Researcher: The target is the acyl carrier protein from Silvibacterium: MKDERNDTSEAEVMTYVKQQLGAVIGDPELLSTEITMDTTFNRDLELESIEFVALASRLRSKFGDRVNFVEFLATKNVDEVVSLTVGDVVRYVEICLRDEAMQEGAA

The starting nanobody, numbered sequentially along its chain, is: QVQLQESGGGLVQPGGSLRLSCAASGLDFEDNAMGWFRQAPGKEREFVAMILVLIGRTDYADSVKGRFTISRDNGKNTVYLQMDSLKPEDTAVYYCAALPNFFKSSTDPRSYDSWGQGTQVTVSS

Structure prediction before any mutation:
Amino acid sequence: MKDERNDTSEAEVMTYVKQQLGAVIGDPELLSTEITMDTTFNRDLELESIEFVALASRLRSKFGDRVNFVEFLATKNVDEVVSLTVGDVVRYVEICLRDEAMQEGAA
Amino acid sequence: QVQLQESGGGLVQPGGSLRLSCAASGLDFEDNAMGWFRQAPGKEREFVAMILVLIGRTDYADSVKGRFTISRDNGKNTVYLQMDSLKPEDTAVYYCAALPNFFKSSTDPRSYDSWGQGTQVTVSS
């Protein structure tokens, strides 16, 4: 069975996020590092906030204008922003894509 | 060089209000977490309020919630602390601080890279 349906899987989003993290940080060896849904941008990756903004821009370009990380972060308190994980980003992208598919579906 | 200059301190009676300003230069203002800290005589510097400048998300010490409001004006590279319903316990030197990466912890003064000289706030009858 093919899984080339309209839904983008967590694994597909995660793969793209990992690739873009390597590009943004400028370290292609990052892709050989174990990055999981629990990996934090601050503690584990030591990502600078300007690098996160660059990542967010790339994700919006790939997955569409519904992906808006300023709006996403605005829902979080400071502690949640400081402890933001790769999984938080992946799940947000999935929610945006699911909501788009539902809005385009016949009611 | 990052420079932070506080202003707006002074003497006020209990129940009064003050507005502190912190003008920042030498930094990419929107990339910063900006904070206010205070130090009373004989005490350690303590967290008061912070703002993630890019998105405007704020956090406050429990002791000031509902009385103090942090805000920013990106056009002026300035952060404000509106202090209402002031109490004698609020008497302290107030410091502005900057943290160039909003992912880092923002309530611990040791996390902040840059500091102003401080402005005195005295709440006394």

Modeller: Every structure and effect on binding described here is computed, not measured.

Researcher: The first design swaps R to K at position 57 and S to D at position 105 of the binder. What happens?

Modeller: The pair is predicted to diminish binding. R57, in CDR2, hydrogen-bonds to the target's backbone at A74 and K76, while S105, in CDR3, only grazes target V82. The variant cannot be placed reliably, so its contacts are unknown, and neither swap can be singled out.

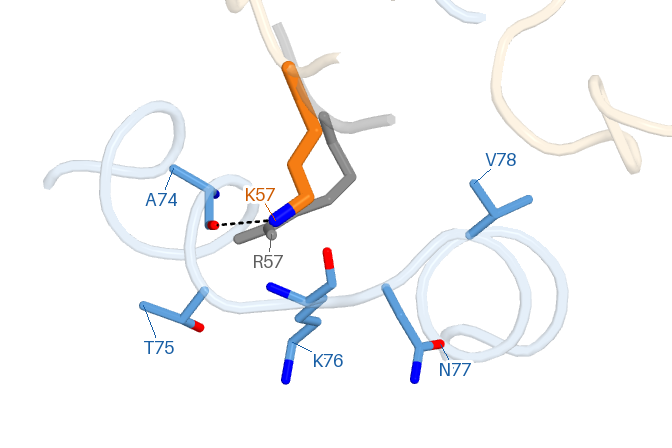
R to K at position 57 near target A74, K76 and N77, with the old side chain gray, the new one orange and target residues blue. Here and below, any dashes link polar atoms that lie close in one sampled model; the text goes by what most predictions agree on, which may be fewer bonds.

Researcher: What about F to D at position 102?

Modeller: That is predicted to diminish binding greatly. F102, in CDR3, rests against target S49 and V81. No dependable pose emerges with aspartate; a small, charged group is probably a poor substitute for a ring beside valine.

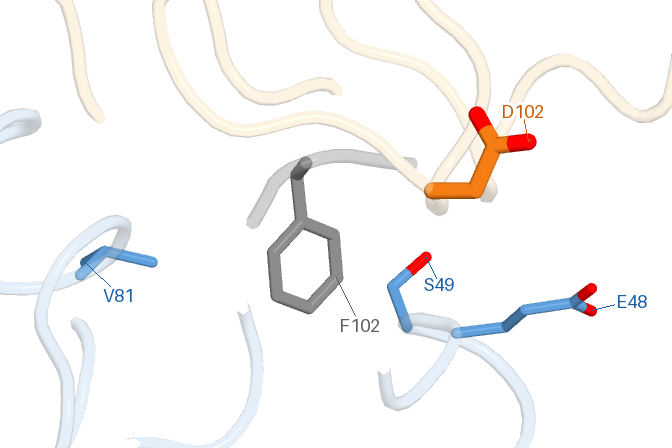
F to D at position 102, overlaid on the earlier design's pose, with target E48, S49 and V81.

Researcher: And K to V at position 104?

Modeller: Binding is predicted to diminish sharply. K104, in CDR3, only brushes target N42, yet the valine variant has no clear placement. So light a contact doesn't explain the loss.

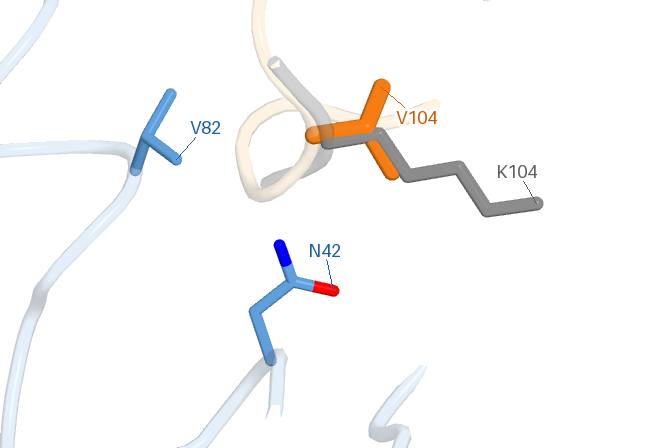
K to V at position 104, with target N42 and V82.

Researcher: How does N to G at position 101 fare?

Modeller: It is predicted to diminish binding severely. N101, in CDR3, hydrogen-bonds to the target's backbone at L47 and S49 and lies against E48. The new pose is uncertain, but glycine has no side chain to make those bonds and may loosen the loop.

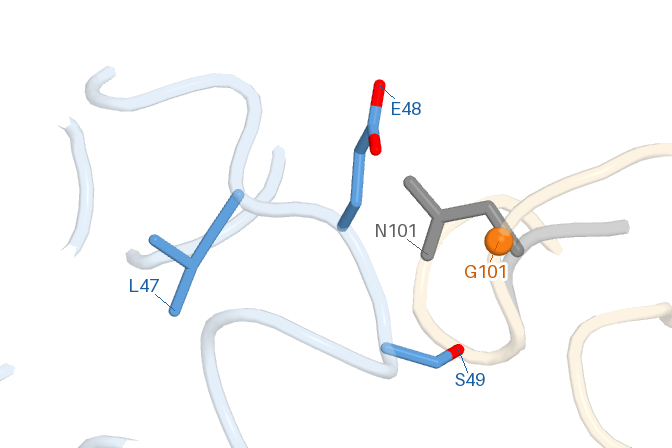
N to G at position 101, with target L47, E48 and S49.

Researcher: Suppose F to S at position 102 comes with S to R at position 105.

Modeller: Together they are predicted to diminish binding greatly, leaving the starting nanobody as the best design so far. The ring that meets target S49 and V81 is gone, and a long, charged side chain replaces the serine near V82. No trustworthy pose shows how either replacement sits.

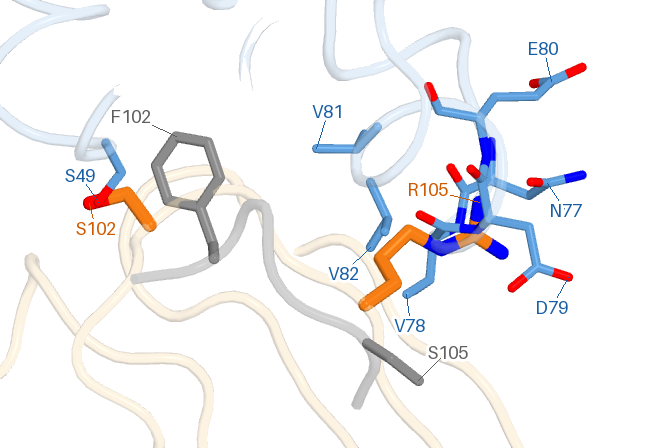
F to S at position 102 and S to R at position 105, overlaid on the earlier pose, with target S49, V81 and V82.

Researcher: What of D to L at position 31 with F to W at position 102?

Modeller: This design is predicted to boost binding greatly and becomes the best design so far, so both swaps carry forward. In CDR1, D31 hardly reaches target S49 and I50, whereas L31 nestles against both. W102 keeps target S49 and trades V81 for F52 and L73. Both new residues hydrogen-bond to S49 through their backbones. Binder L54 and I55 gain target V70 and A74, respectively, though a few contacts elsewhere lapse. Fuller coverage of the nonpolar helix surfaces probably helps, but the credit belongs to the pair.

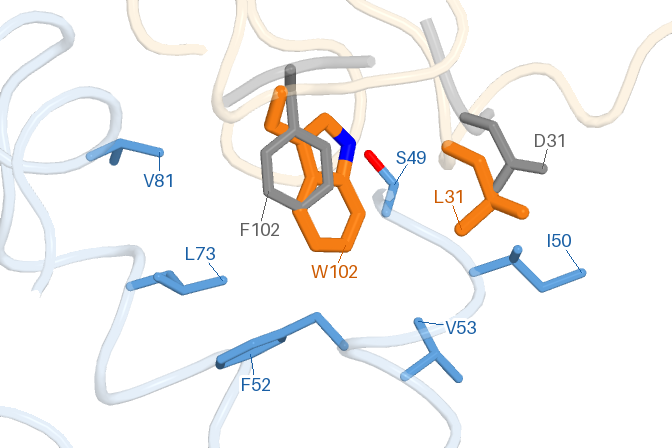
D to L at position 31 and F to W at position 102, with target S49, I50, F52 and L73.

Researcher: On that background, what does P to N at position 100 do?

Modeller: It is predicted to diminish binding. P100, in CDR3, skims target S49; asparagine makes no lasting contact, and binder L54 loses target V70. Proline may matter mainly for holding the loop's shape.

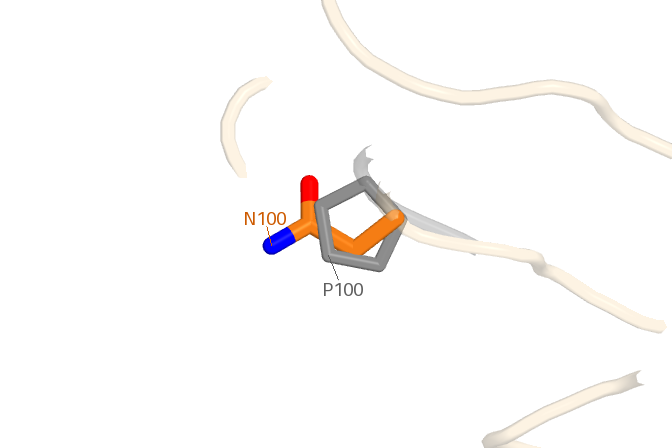
P to N at position 100, with no target residue close enough to draw.

Researcher: And F to L at position 103?

Modeller: Predicted binding diminishes steeply. F103, in CDR3, sits among target F41, N42, L47, F52, V81 and L84. Leucine retains the backbone hydrogen bond to N42 but leans only on L47 and S49. Neighbouring binder residues gain contacts, apparently too little to offset the poorly filled hydrophobic pocket.

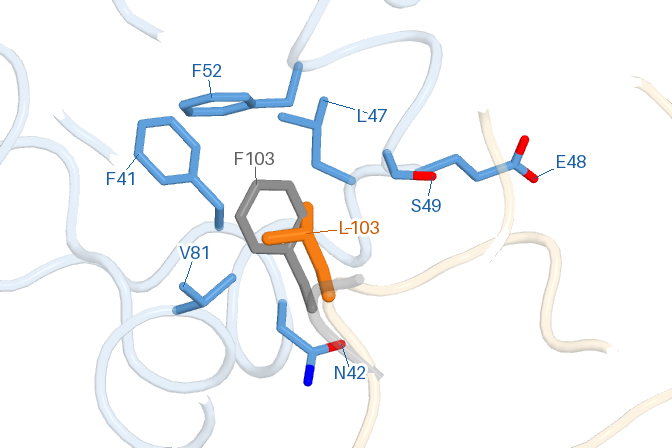
F to L at position 103, with target F41, N42, L47, F52 and V81.

Researcher: How about F to I at position 103?

Modeller: This too is predicted to diminish binding greatly, and the variant finds no reliable pose. Isoleucine is hydrophobic, but presumably lacks the reach and flat shape that suit the pocket around target F41 and F52.

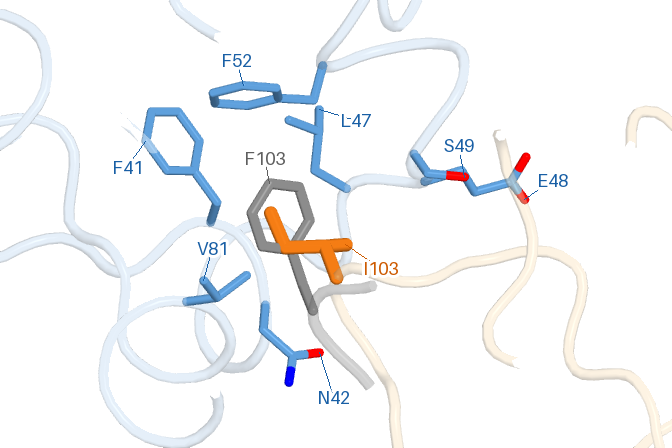
F to I at position 103, with target F41, L47 and F52.

Researcher: What follows from L to Y at position 31?

Modeller: The swap is predicted to diminish binding. Tyrosine keeps the backbone hydrogen bond to target S49 and the contact with I50, but its packing shifts from S49 to V53. Despite gains elsewhere, binder I55 loses target A74 and binder W102 loses target F52, so the larger side chain may nudge the interface out of register.

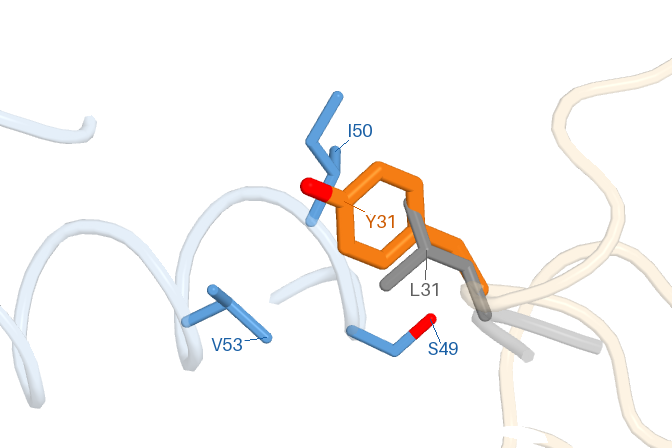
L to Y at position 31, with target S49, I50 and V53.

Researcher: And F to Y at position 103?

Modeller: Binding is predicted to diminish sharply. The variant's placement is unresolved, but the only addition is a hydroxyl, which the largely nonpolar pocket around binder F103 may have no room or partner for.

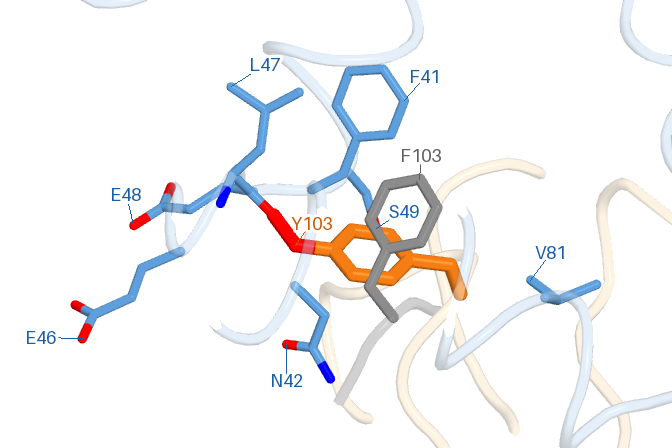
F to Y at position 103, with target F41, N42, L47 and V81.

Researcher: What about L to T at position 54 plus D to A at position 59?

Modeller: These CDR2 swaps are predicted to diminish binding greatly. L54 presses against target V70, which threonine scarcely reaches. Alanine removes a negative charge near target D79 but makes no steady contact. The lost hydrophobic packing is a plausible cause, though the swaps aren't separated.

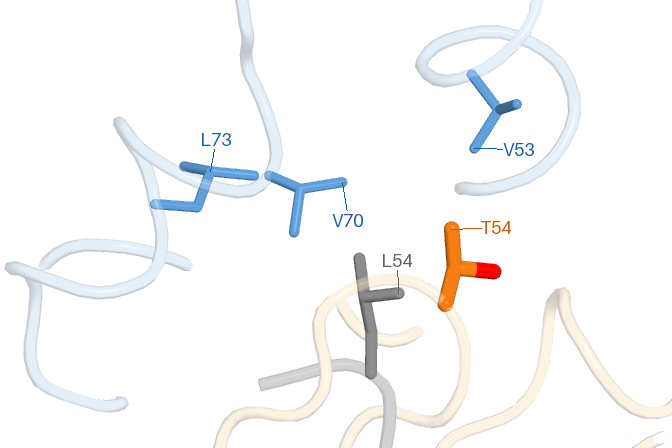
L to T at position 54, with target V53, V70 and L73.

Researcher: Take N to H at position 101 with F to P at position 103.

Modeller: That combination is predicted to diminish binding severely. It replaces both the asparagine bonded to target L47's backbone and the pocket-filling ring, and yields no convincing pose. Proline also lacks a backbone NH and may distort CDR3.

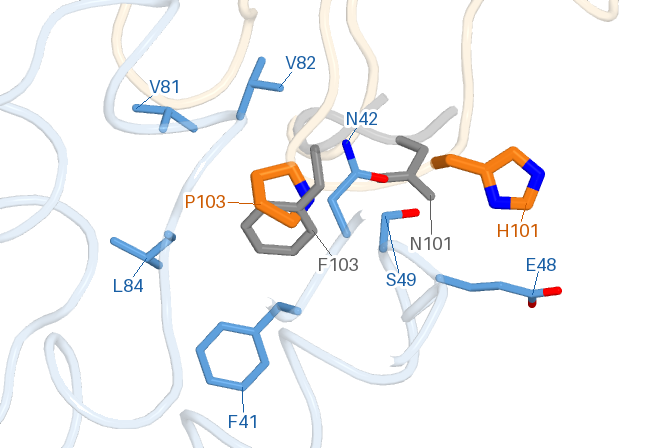
N to H at position 101 and F to P at position 103, with target F41, N42, E48 and S49.

Researcher: What does R to I at position 57 do?

Modeller: It is predicted to boost binding, making this the best design so far. Arginine's hydrogen bonds to the target's backbone at A74 and K76 give way to isoleucine lying against A74, N77 and V78. Binder N101 gains hydrogen bonds to target S49, although binder W102 loses target L73. A compact nonpolar side chain seems to suit this alanine and valine patch.

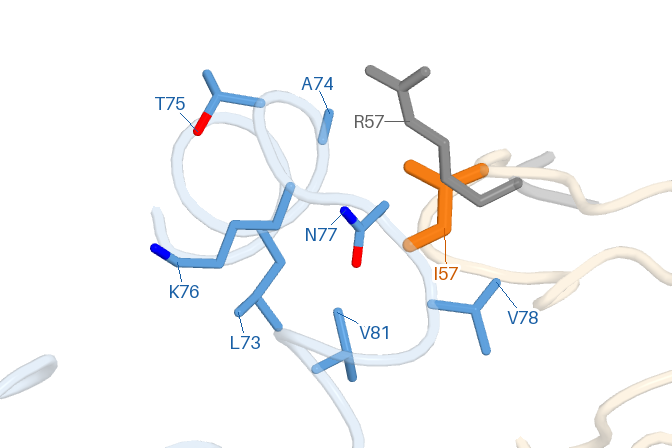
R to I at position 57, with target A74, K76, N77 and V78.

Researcher: Keeping I57, what about L to I at position 52 with N to S at position 101?

Modeller: Binding is predicted to diminish. In CDR2, L52 contacts target V78 and V81, while isoleucine keeps only V81. Serine bonds to target L47's backbone but gives up asparagine's bonds to S49 and contact with E48. Binder L54 and I57 also lose target V70 and A74, respectively. Either swap could contribute.

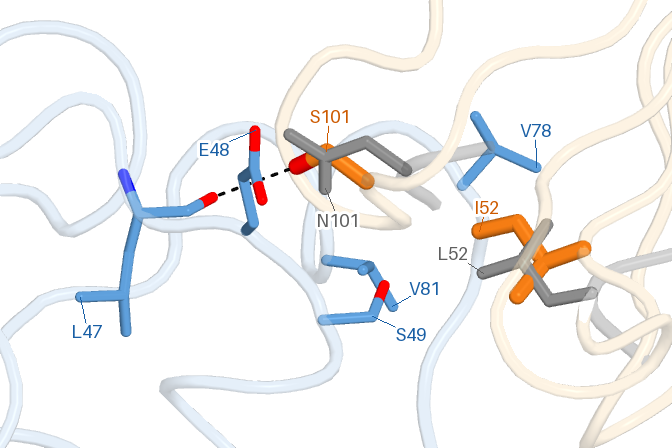
L to I at position 52 and N to S at position 101, with target L47, S49, V78 and V81.

Researcher: And L to I at position 52 with D to L at position 59?

Modeller: This pairing is predicted to boost binding, and both swaps are kept. I52 gives up leucine's packing and merely grazes target V81, while L59, like the aspartate before it, only brushes target V78. Binder W102 gains target V81 but loses V53, and target S49 gains binder F103 while losing binder L31. These contacts don't clearly explain the improvement. Removing a negative charge near target D79 may help, although the earlier design containing A59 also removes it and fares much worse.

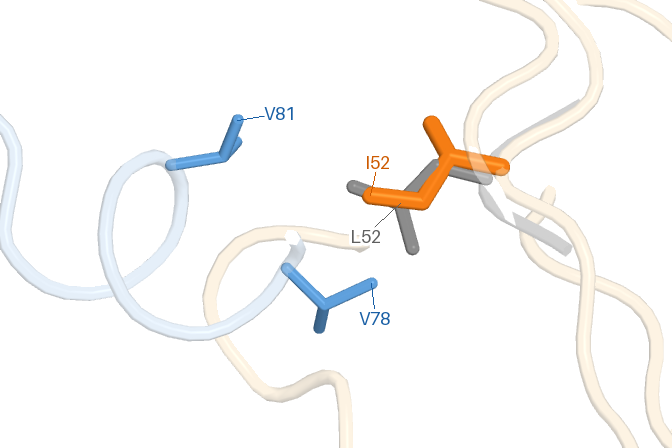
L to I at position 52, with target V78 and V81.

Researcher: Which design is best overall?

Modeller: That last one, carrying L31, I52, I57, L59 and W102, which together are predicted to boost binding greatly over the start: QVQLQESGGGLVQPGGSLRLSCAASGLDFELNAMGWFRQAPGKEREFVAMIIVLIGITLYADSVKGRFTISRDNGKNTVYLQMDSLKPEDTAVYYCAALPNWFKSSTDPRSYDSWGQGTQVTVSS

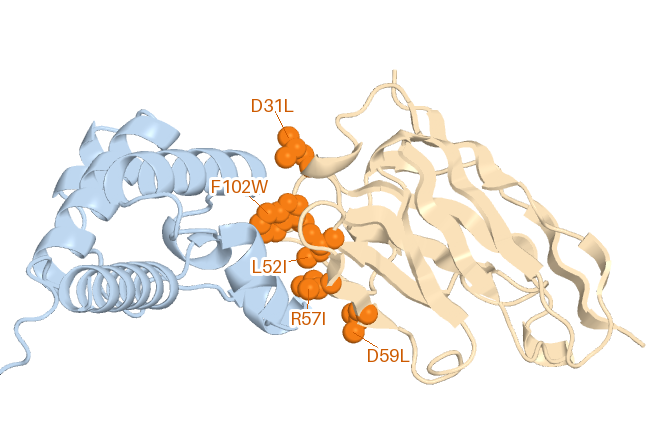
The whole final complex, with the target pale blue, the binder pale orange and side chains that differ from the start as orange spheres.

Researcher: What does this target want from a binder?

Modeller: The predictions favor a mostly hydrophobic interface anchored by CDR3. Binder position 103 wants phenylalanine against target F41, L47, F52 and L84. Position 102 suits a large aromatic near target L73 and V81, with tryptophan succeeding alongside leucine at 31, which covers target I50. Asparagine at 101 supplies hydrogen bonds to target S49. In CDR2, aliphatic side chains at 54, 55 and 57 cover the target's surface from V70 to V81, while I52 and L59 are supported only as a pair.

The predictions argue against leucine, isoleucine or tyrosine at 103, small polar residues at 102, tyrosine at 31 and replacing N101. They also favor keeping binder P100 and K104, even though both make little contact with the target.